# Fitting a nanobody to ribosomal protein bL17c

How can a binder grip a surface where greasy side chains lie among long, positively charged ones? Covering the nonpolar atoms is favorable, but any polar group buried along with them needs a partner to replace the water it loses. This site on large ribosomal subunit protein bL17c, from Haematococcus lacustris, poses that problem across helices and neighboring strands. All structures and outcomes here are computer predictions, untested by experiment.

Target sequence: MMRHGNKVKHLGRPADQRKALIRGLVTQLLTHGAIRTTKIKAKVIRPFAEHMITLAKQGTLHARRQAMAFVYDKTLVGRLFEGVQERYGERNGGYTRIKTEPFLRRGDAAEMAIIELV

Starting nanobody: QVQLVESGGGLVQAGGSLRLSCAASGSRIIKATTGWYRQAPGKQRELVAAIGPWGGIDYADSVKGRFTLSRDNAKNTVYLQMNSLKPEDTAVYYCNVNLDGDYWGQGTQVTVSS

This is the structural model for those sequences.
Amino acid sequence: MMRHGNKVKHLGRPADQRKALIRGLVTQLLTHGAIRTTKIKAKVIRPFAEHMITLAKQGTLHARRQAMAFVYDKTLVGRLFEGVQERYGERNGGYTRIKTEPFLRRGDAAEMAIIELV
Amino acid sequence: QVQLVESGGGLVQAGGSLRLSCAASGSRIIKATTGWYRQAPGKQRELVAAIGPWGGIDYADSVKGRFTLSRDNAKNTVYLQMNSLKPEDTAVYYCNVNLDGDYWGQGTQVTVSS
Repeated sequence: MMRHGNKVKHLGRPADQRKALIRGLVTQLLTHGAIRTTKIKAKVIRPFAEHMITLAKQGTLHARRQAMAFVYDKTLVGRLFEGVQERYGERNGGYTRIKTEPFLRRGDAAEMAIIELV
Repeated sequence: QVQLVESGGGLVQAGGSLRLSCAASGSRIIKATTGWYRQAPGKQRELVAAIGPWGGIDYADSVKGRFTLSRDNAKNTVYLQMNSLKPEDTAVYYCNVNLDGDYWGQGTQVTVSS
């Protein structure tokens, strides 16, 4: 009896919260060029961040609409689409780098990393 | 390591112009938010202008239309062209690069006489 009712509520809340976290971190990464976060979060957001850059390289209205639906900052999407060819026009993939930090975060001992635009 | 060397400060008459330069050593200045902050005596350091990783530029309201930020990727250098200078622009100007933390230059003094 507990199987689906509790599972649906639990899965819905974690999935919604996880998607919002990913969108927020990707927005911050694209805004600043680098962010410090846990190693796990850096690895999770990497494919989403690189997808946004791929959409910008395509440069179509459809790609722009997809990026607008994901990235919270609409002005940032405009800047990304306008600037991507100068930065990554000659590069195909590998737009981010993850650098692991040597010390764990205090409190929860989380492994920390810097994710940055190449 | 990122190292930042500012130049171009000095004494100038109100209404005059100066061009600040910030030369960086290291391969990542153009990949992150870079710009200029300023600090007058007894005041908090404040943003003047910054350029983001995609080329977008943000200016403080007090300098819009008078100051122009530019970046020369080949020279790994950012510039601040300051026109129509006012006495209230008098401050130490700091170059800033935001990567895995903030990196700051030593600062260059700009003094605008009335």

Numbering is sequential along each chain and follows no antibody scheme. Each design makes substitutions in the current lead, which is initially the starting nanobody.

## The CDR1 and CDR2 loops

Design 1 is R28K/P53K. Binder Arg28 has no lasting contact, while Pro53 rests against target Thr31, His32, Gly33 and Leu117, its backbone hydrogen-bonded to Arg87. What happens when both become lysine?

Result: The design scores far below the start, with no reliable binding pose. A flexible, positive side chain may be a poor substitute for a compact ring near target Arg87.

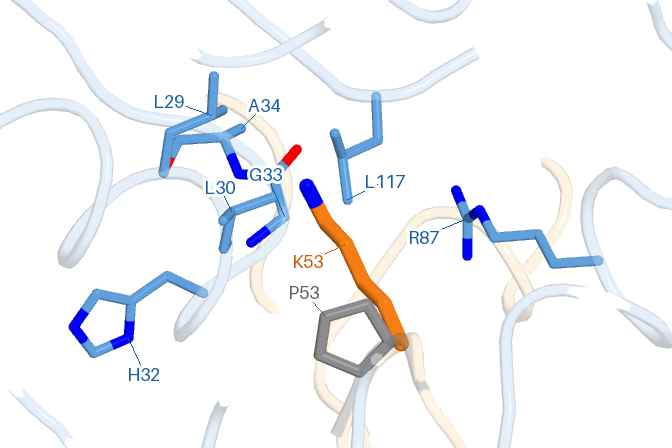
P53K laid onto the earlier pose near target His32, Arg87 and Leu117, with the old side chain gray, the new one orange and target residues blue. Here and below, any dashes link polar atoms that lie close in one sampled model; the text follows the consensus of the predictions, so the two can differ.

Design 2 is T33D/P53Y. Binder Thr33 makes a backbone-to-backbone hydrogen bond with target His32, which Pro53 also touches. How do an acid and an aromatic ring fare here?

Result: The pair is predicted to be very harmful, and no dependable pose emerges. Tyrosine may crowd the proline's niche, or aspartate may be costly to bury.

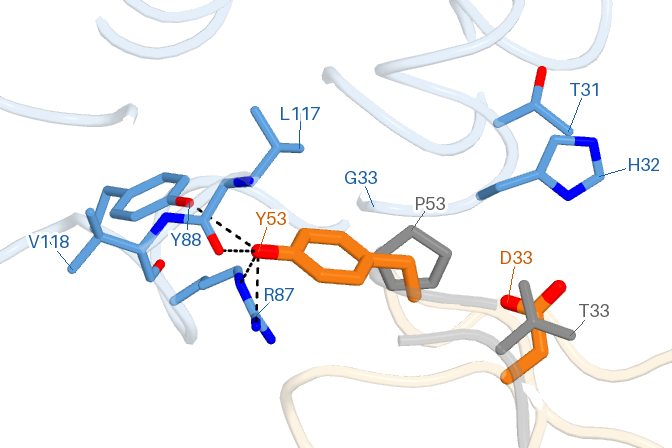
T33D/P53Y beside target Thr31, His32, Gly33 and Arg87.

Design 3 is K31G/W54F. Binder Lys31 touches target Val118 and hydrogen-bonds through its backbone to Arg87. Trp54 hydrogen-bonds to the target's Leu30 backbone, in a pocket that includes Leu80, Val84, Arg87, Tyr88 and Leu117. What does shrinking both do?

Result: It scores far below the start, and its placement is uncertain. Glycine may loosen CDR1 just as phenylalanine gives up the indole hydrogen bond.

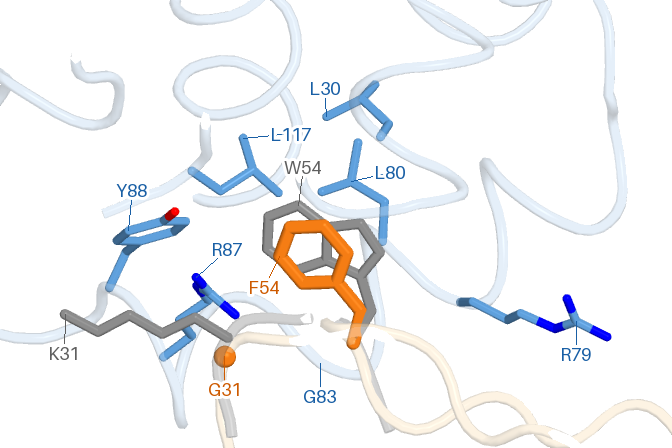
K31G/W54F with target Leu30, Leu80, Arg87 and Tyr88.

Design 4 is A32D/T33S. Binder Ala32 only grazes target His32, and Thr33 pairs with that residue's backbone. What comes of adding a charge and removing a methyl group?

Result: The design scores above the start and becomes the current lead. Binder Asp32 forms a salt bridge with target Arg87 and touches Gly33, while Ser33 keeps the backbone bond and rests against His32. These gains may outweigh the loss of binder Ile30's bond to Arg87 and Asp100's contact with Ile114, though neither substitution can be credited alone.

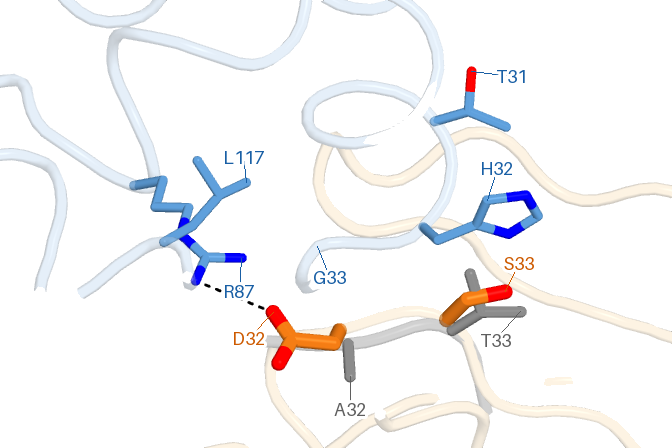
A32D/T33S beside target His32, Gly33 and Arg87.

## The helical pocket and its surroundings

Design 5 is P53I/W54F. Binder Pro53 lies against target Thr31 through Gly33, and Trp54 occupies the adjoining pocket. How does another nonpolar pair compare?

Result: It scores far below the current lead and lacks a credible pose. Proline restricts the backbone in a way isoleucine cannot, so the loop may lose its shape.

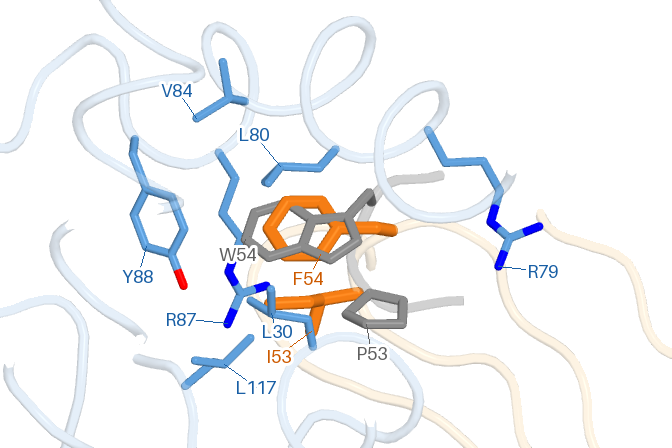
P53I/W54F with target Leu30, Leu80, Arg87 and Leu117.

Design 6 is W54F/N98R. Binder Trp54 fills the pocket, and Asn98 in CDR3 hydrogen-bonds to target His32. What follows from a smaller ring and a longer, charged side chain?

Result: The substitutions are predicted to be very harmful, and the binder shifts. Phe54 touches target Arg79, Leu80, Arg87 and Leu117, while Arg98 lies against Ala34. Binder Ser33 loses its backbone bond to His32, Asp32 leaves Gly33, and Arg28 loses a salt bridge to Glu116. Disrupted bonding around target His32 is a plausible cause.

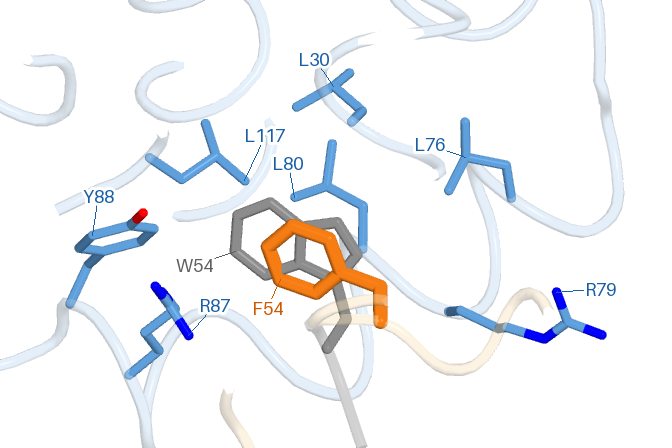
W54F among target Leu30, Arg79, Leu80, Arg87 and Leu117.

Design 7 is K31N/W54F. Binder Lys31 now both touches target Arg87 and bonds to it through the backbone, while Trp54 sits in the pocket. What does asparagine do alongside phenylalanine?

Result: The design scores far below the current lead. Without a trustworthy pose, contacts cannot show which substitution is responsible.

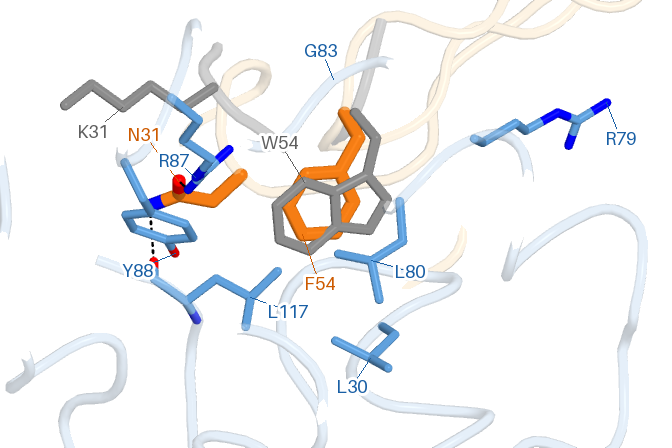
K31N/W54F with target Leu30, Arg79, Arg87 and Tyr88.

## Gly33 and the neighboring strands

Design 8 is D32A/D100G. Binder Asp32 touches target Gly33 and pairs with Arg87, whereas Asp100 has no persistent partner. What is the effect of removing both acids?

Result: This scores above the current lead and replaces it. Ala32 brushes target His32 and Gly33, and Gly100 skims Ala34, Ile35, Arg36 and Ile114. Binder Ile30 regains its bond to Arg87, and Lys31 replaces Arg28 as the partner of target Glu116. Since this is the start plus T33S/D100G, the Asp32 salt bridge is dispensable here; glycine may let CDR3 settle against the strands.

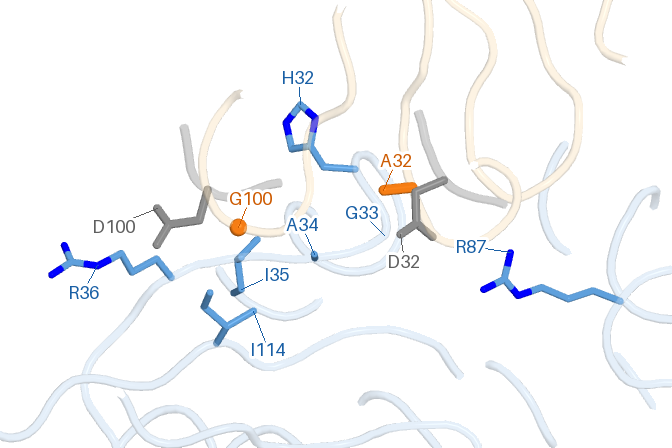
D32A/D100G near target His32, Ala34, Arg36, Arg87 and Ile114.

Design 9 is A32I/G52N. Binder Ala32 lightly touches target His32 and Gly33, and Gly52 has no regular contact. How do larger side chains fare?

Result: The pair is predicted to be harmful. Ile32 presses on target Gly33, Asn52 grazes Arg79, and binder Leu99 reaches Ala34. However, binder Lys31 loses Glu116 and Pro53 loses Leu117, suggesting that added bulk displaces more useful contacts.

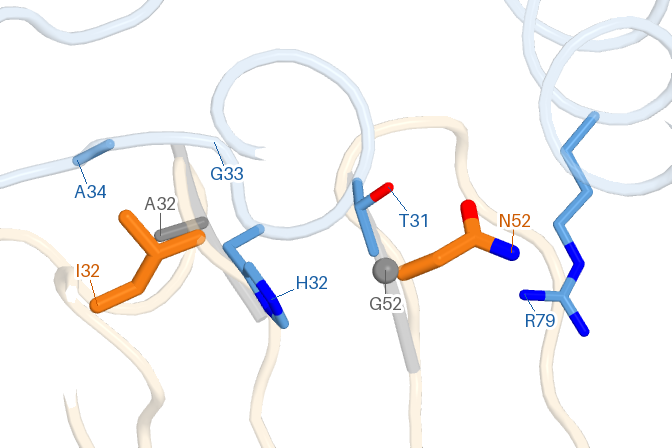
A32I/G52N near target His32, Gly33, Ala34 and Arg79.

## The Leu30 pocket and His32

Design 10 is W54F/G100D. Binder Trp54 bonds to the target's Leu30 backbone, and Gly100 skims the strands. What happens when aspartate returns together with phenylalanine?

Result: It scores far below the current lead, with no convincing pose. Earlier leads carried Asp100, so the acid alone is an unlikely explanation; the combination may matter.

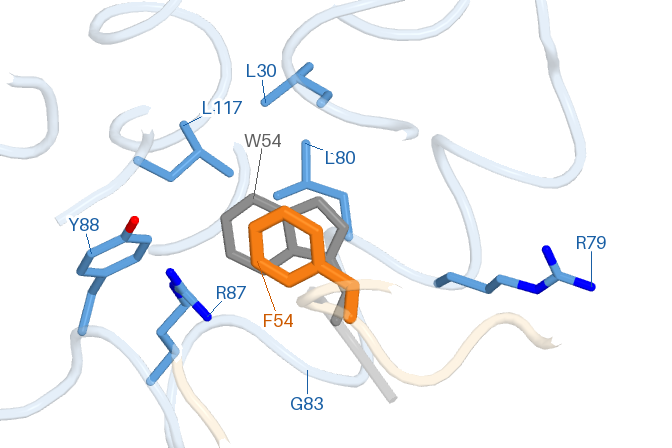
W54F among target Leu30, Leu80, Gly83 and Tyr88.

Design 11 is I30D/W54Q. Binder Ile30 bonds through its backbone to target Arg87, and Trp54 lies among the pocket's leucines. How do polar replacements compare?

Result: They are predicted to be very harmful, leaving the pose unresolved. Glutamine can donate a hydrogen bond but probably covers nonpolar walls poorly. The aspartate's share is unknown.

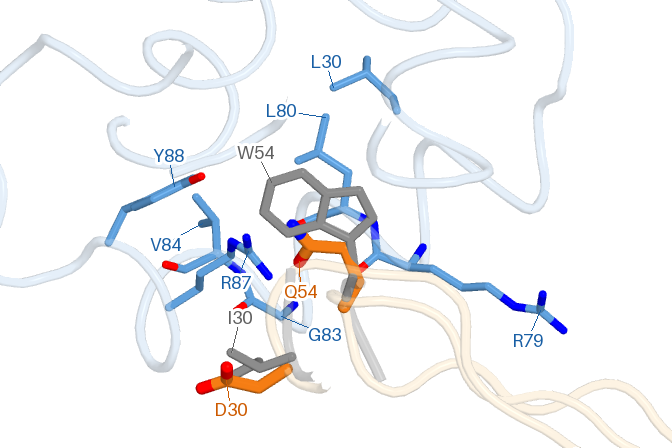
I30D/W54Q laid onto the earlier pose near target Leu30, Leu80, Val84 and Arg87.

Design 12 is S33V/W54F. Binder Ser33 hydrogen-bonds to the backbones of target Thr31 and His32, and Trp54 to that of Leu30. What does making both side chains purely nonpolar do?

Result: The design scores far below the current lead. Val33 touches target His32 and keeps that backbone bond, while Phe54 contacts Leu30, Leu80, Gly83, Arg87, Tyr88 and Leu117. The bonds to Thr31 and Leu30 disappear, and packing apparently fails to compensate.

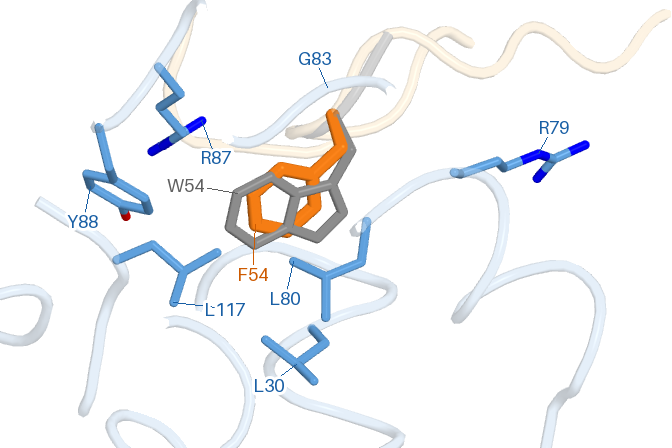
W54F among target Leu30, Gly83, Arg87, Tyr88 and Leu117.

Design 13 is S33Q/W54F. Again, binder Ser33 starts out bonded to target Thr31 and His32, and Trp54 to Leu30. How does glutamine pair with phenylalanine?

Result: It scores above the current lead and is carried forward. Gln33 keeps the backbone bond, rests on target His32 and adds a further hydrogen bond to it. Phe54 has the same partners as in design 12. Only position 33 separates these designs, so glutamine makes the difference between them, probably through that added bond. The pocket can therefore accept phenylalanine, though nothing shows that it prefers it to tryptophan.

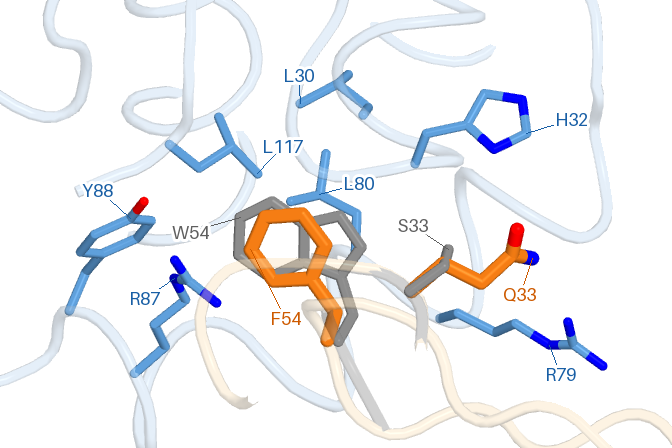
S33Q/W54F with target Leu30, His32, Arg87 and Leu117.

## Arg79 and the rim of the site

Design 14 is G56P/D58Q. Binder Gly56 brushes target Arg79, with which Asp58 forms a salt bridge. What comes of stiffening the loop and neutralizing the acid?

Result: The pair is predicted to be very harmful. Pro56 and Phe54 now lean on target Arg79, but Gln58 finds no stable partner. Binder Lys31 leaves Glu116 and Lys99 for Arg87 and Val118, and Pro53 loses Thr31. The broken salt bridges are a likely cost, although proline may also distort the loop.

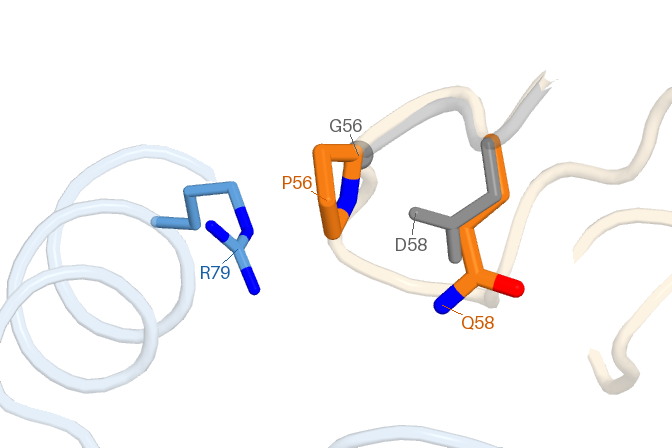
G56P/D58Q beside target Arg79, with the old binder laid onto the new pose.

Design 15 is G52V/G100Q. Binder Gly52 grazes target Thr31, and Gly100 skims Ala34 through Arg36. What happens when both gain side chains?

Result: The design scores far below the current lead and cannot be placed reliably. Crowding is possible, particularly at binder position 52, since position 100 has accommodated aspartate.

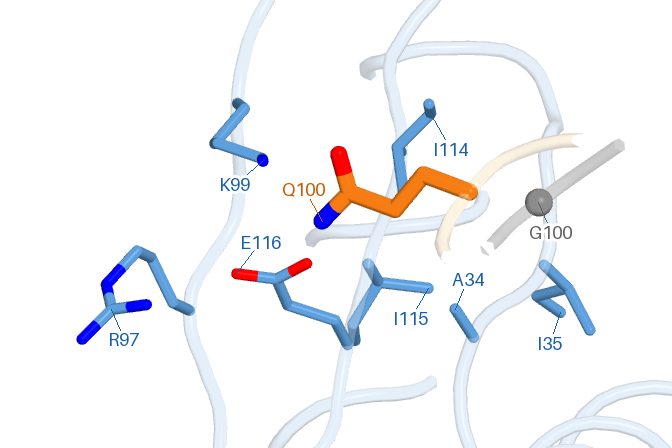
G100Q laid onto the earlier pose near target Ala34, Ile35, Lys99 and Ile114.

Design 16 is P53I/N98Y. Binder Pro53 and Asn98 both touch target His32, and Asn98 hydrogen-bonds to it. How do bulkier neighbors suit the histidine?

Result: They are predicted to be very harmful, with no well-defined pose. Either substitution could disturb the close fit around target His32.

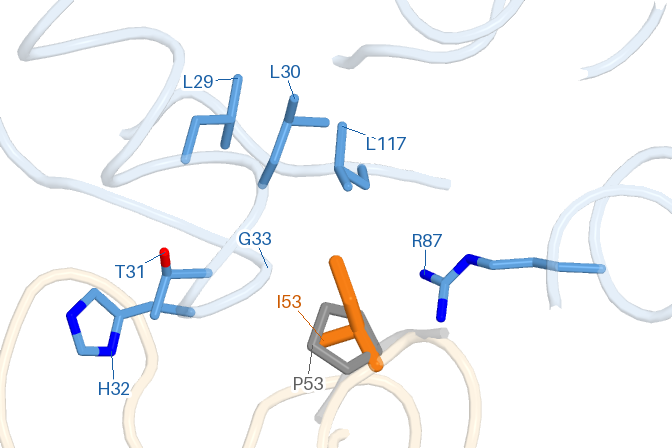
P53I near target Thr31, His32, Gly33 and Leu117.

## The whole interface

Design 13 is the best overall. It carries T33Q/W54F/D100G relative to the start, scores far above it and has a confidently predicted interface.

Final nanobody: QVQLVESGGGLVQAGGSLRLSCAASGSRIIKAQTGWYRQAPGKQRELVAAIGPFGGIDYADSVKGRFTLSRDNAKNTVYLQMNSLKPEDTAVYYCNVNLGGDYWGQGTQVTVSS

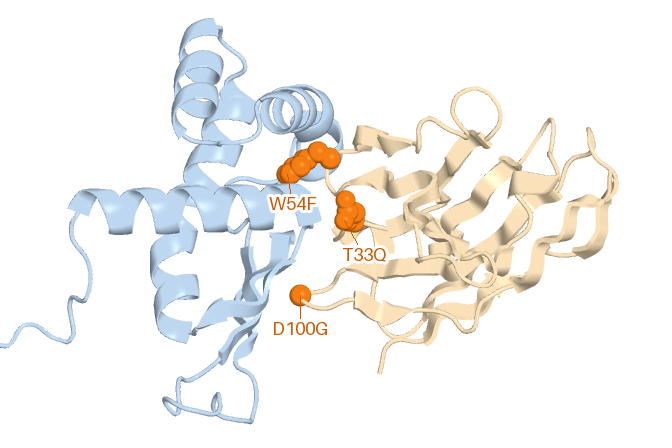
The final complex, with the target pale blue, the binder pale orange and side chains that differ from the start as orange spheres.

## What this target wants from a binder

The predictions favor an aromatic ring at binder position 54, in the pocket formed by target Leu30, Leu80, Gly83, Arg87, Tyr88 and Leu117. Tryptophan serves in several leads, whereas phenylalanine comes out ahead only alongside Gln33. Next door they favor Pro53: every design replacing it scores far lower, though each also carries another substitution.

At target His32, they favor neutral hydrogen-bonding side chains, binder Gln33 and Asn98, together with the backbone bond from position 33. Target Arg87 is met by the backbones of binder Ile30 and Pro53. Salt bridges join binder Asp58 to target Arg79 and binder Lys31 to target Glu116, despite the like charges of target Arg97 and Lys99 near that lysine.

Small residues appear to suit binder positions 32, 52 and 100. The predictions argue against added bulk at 52 or 53, a polar side chain in the pocket, valine at 33 alongside Phe54, and trading established hydrogen bonds or the Asp58 salt bridge for extra packing.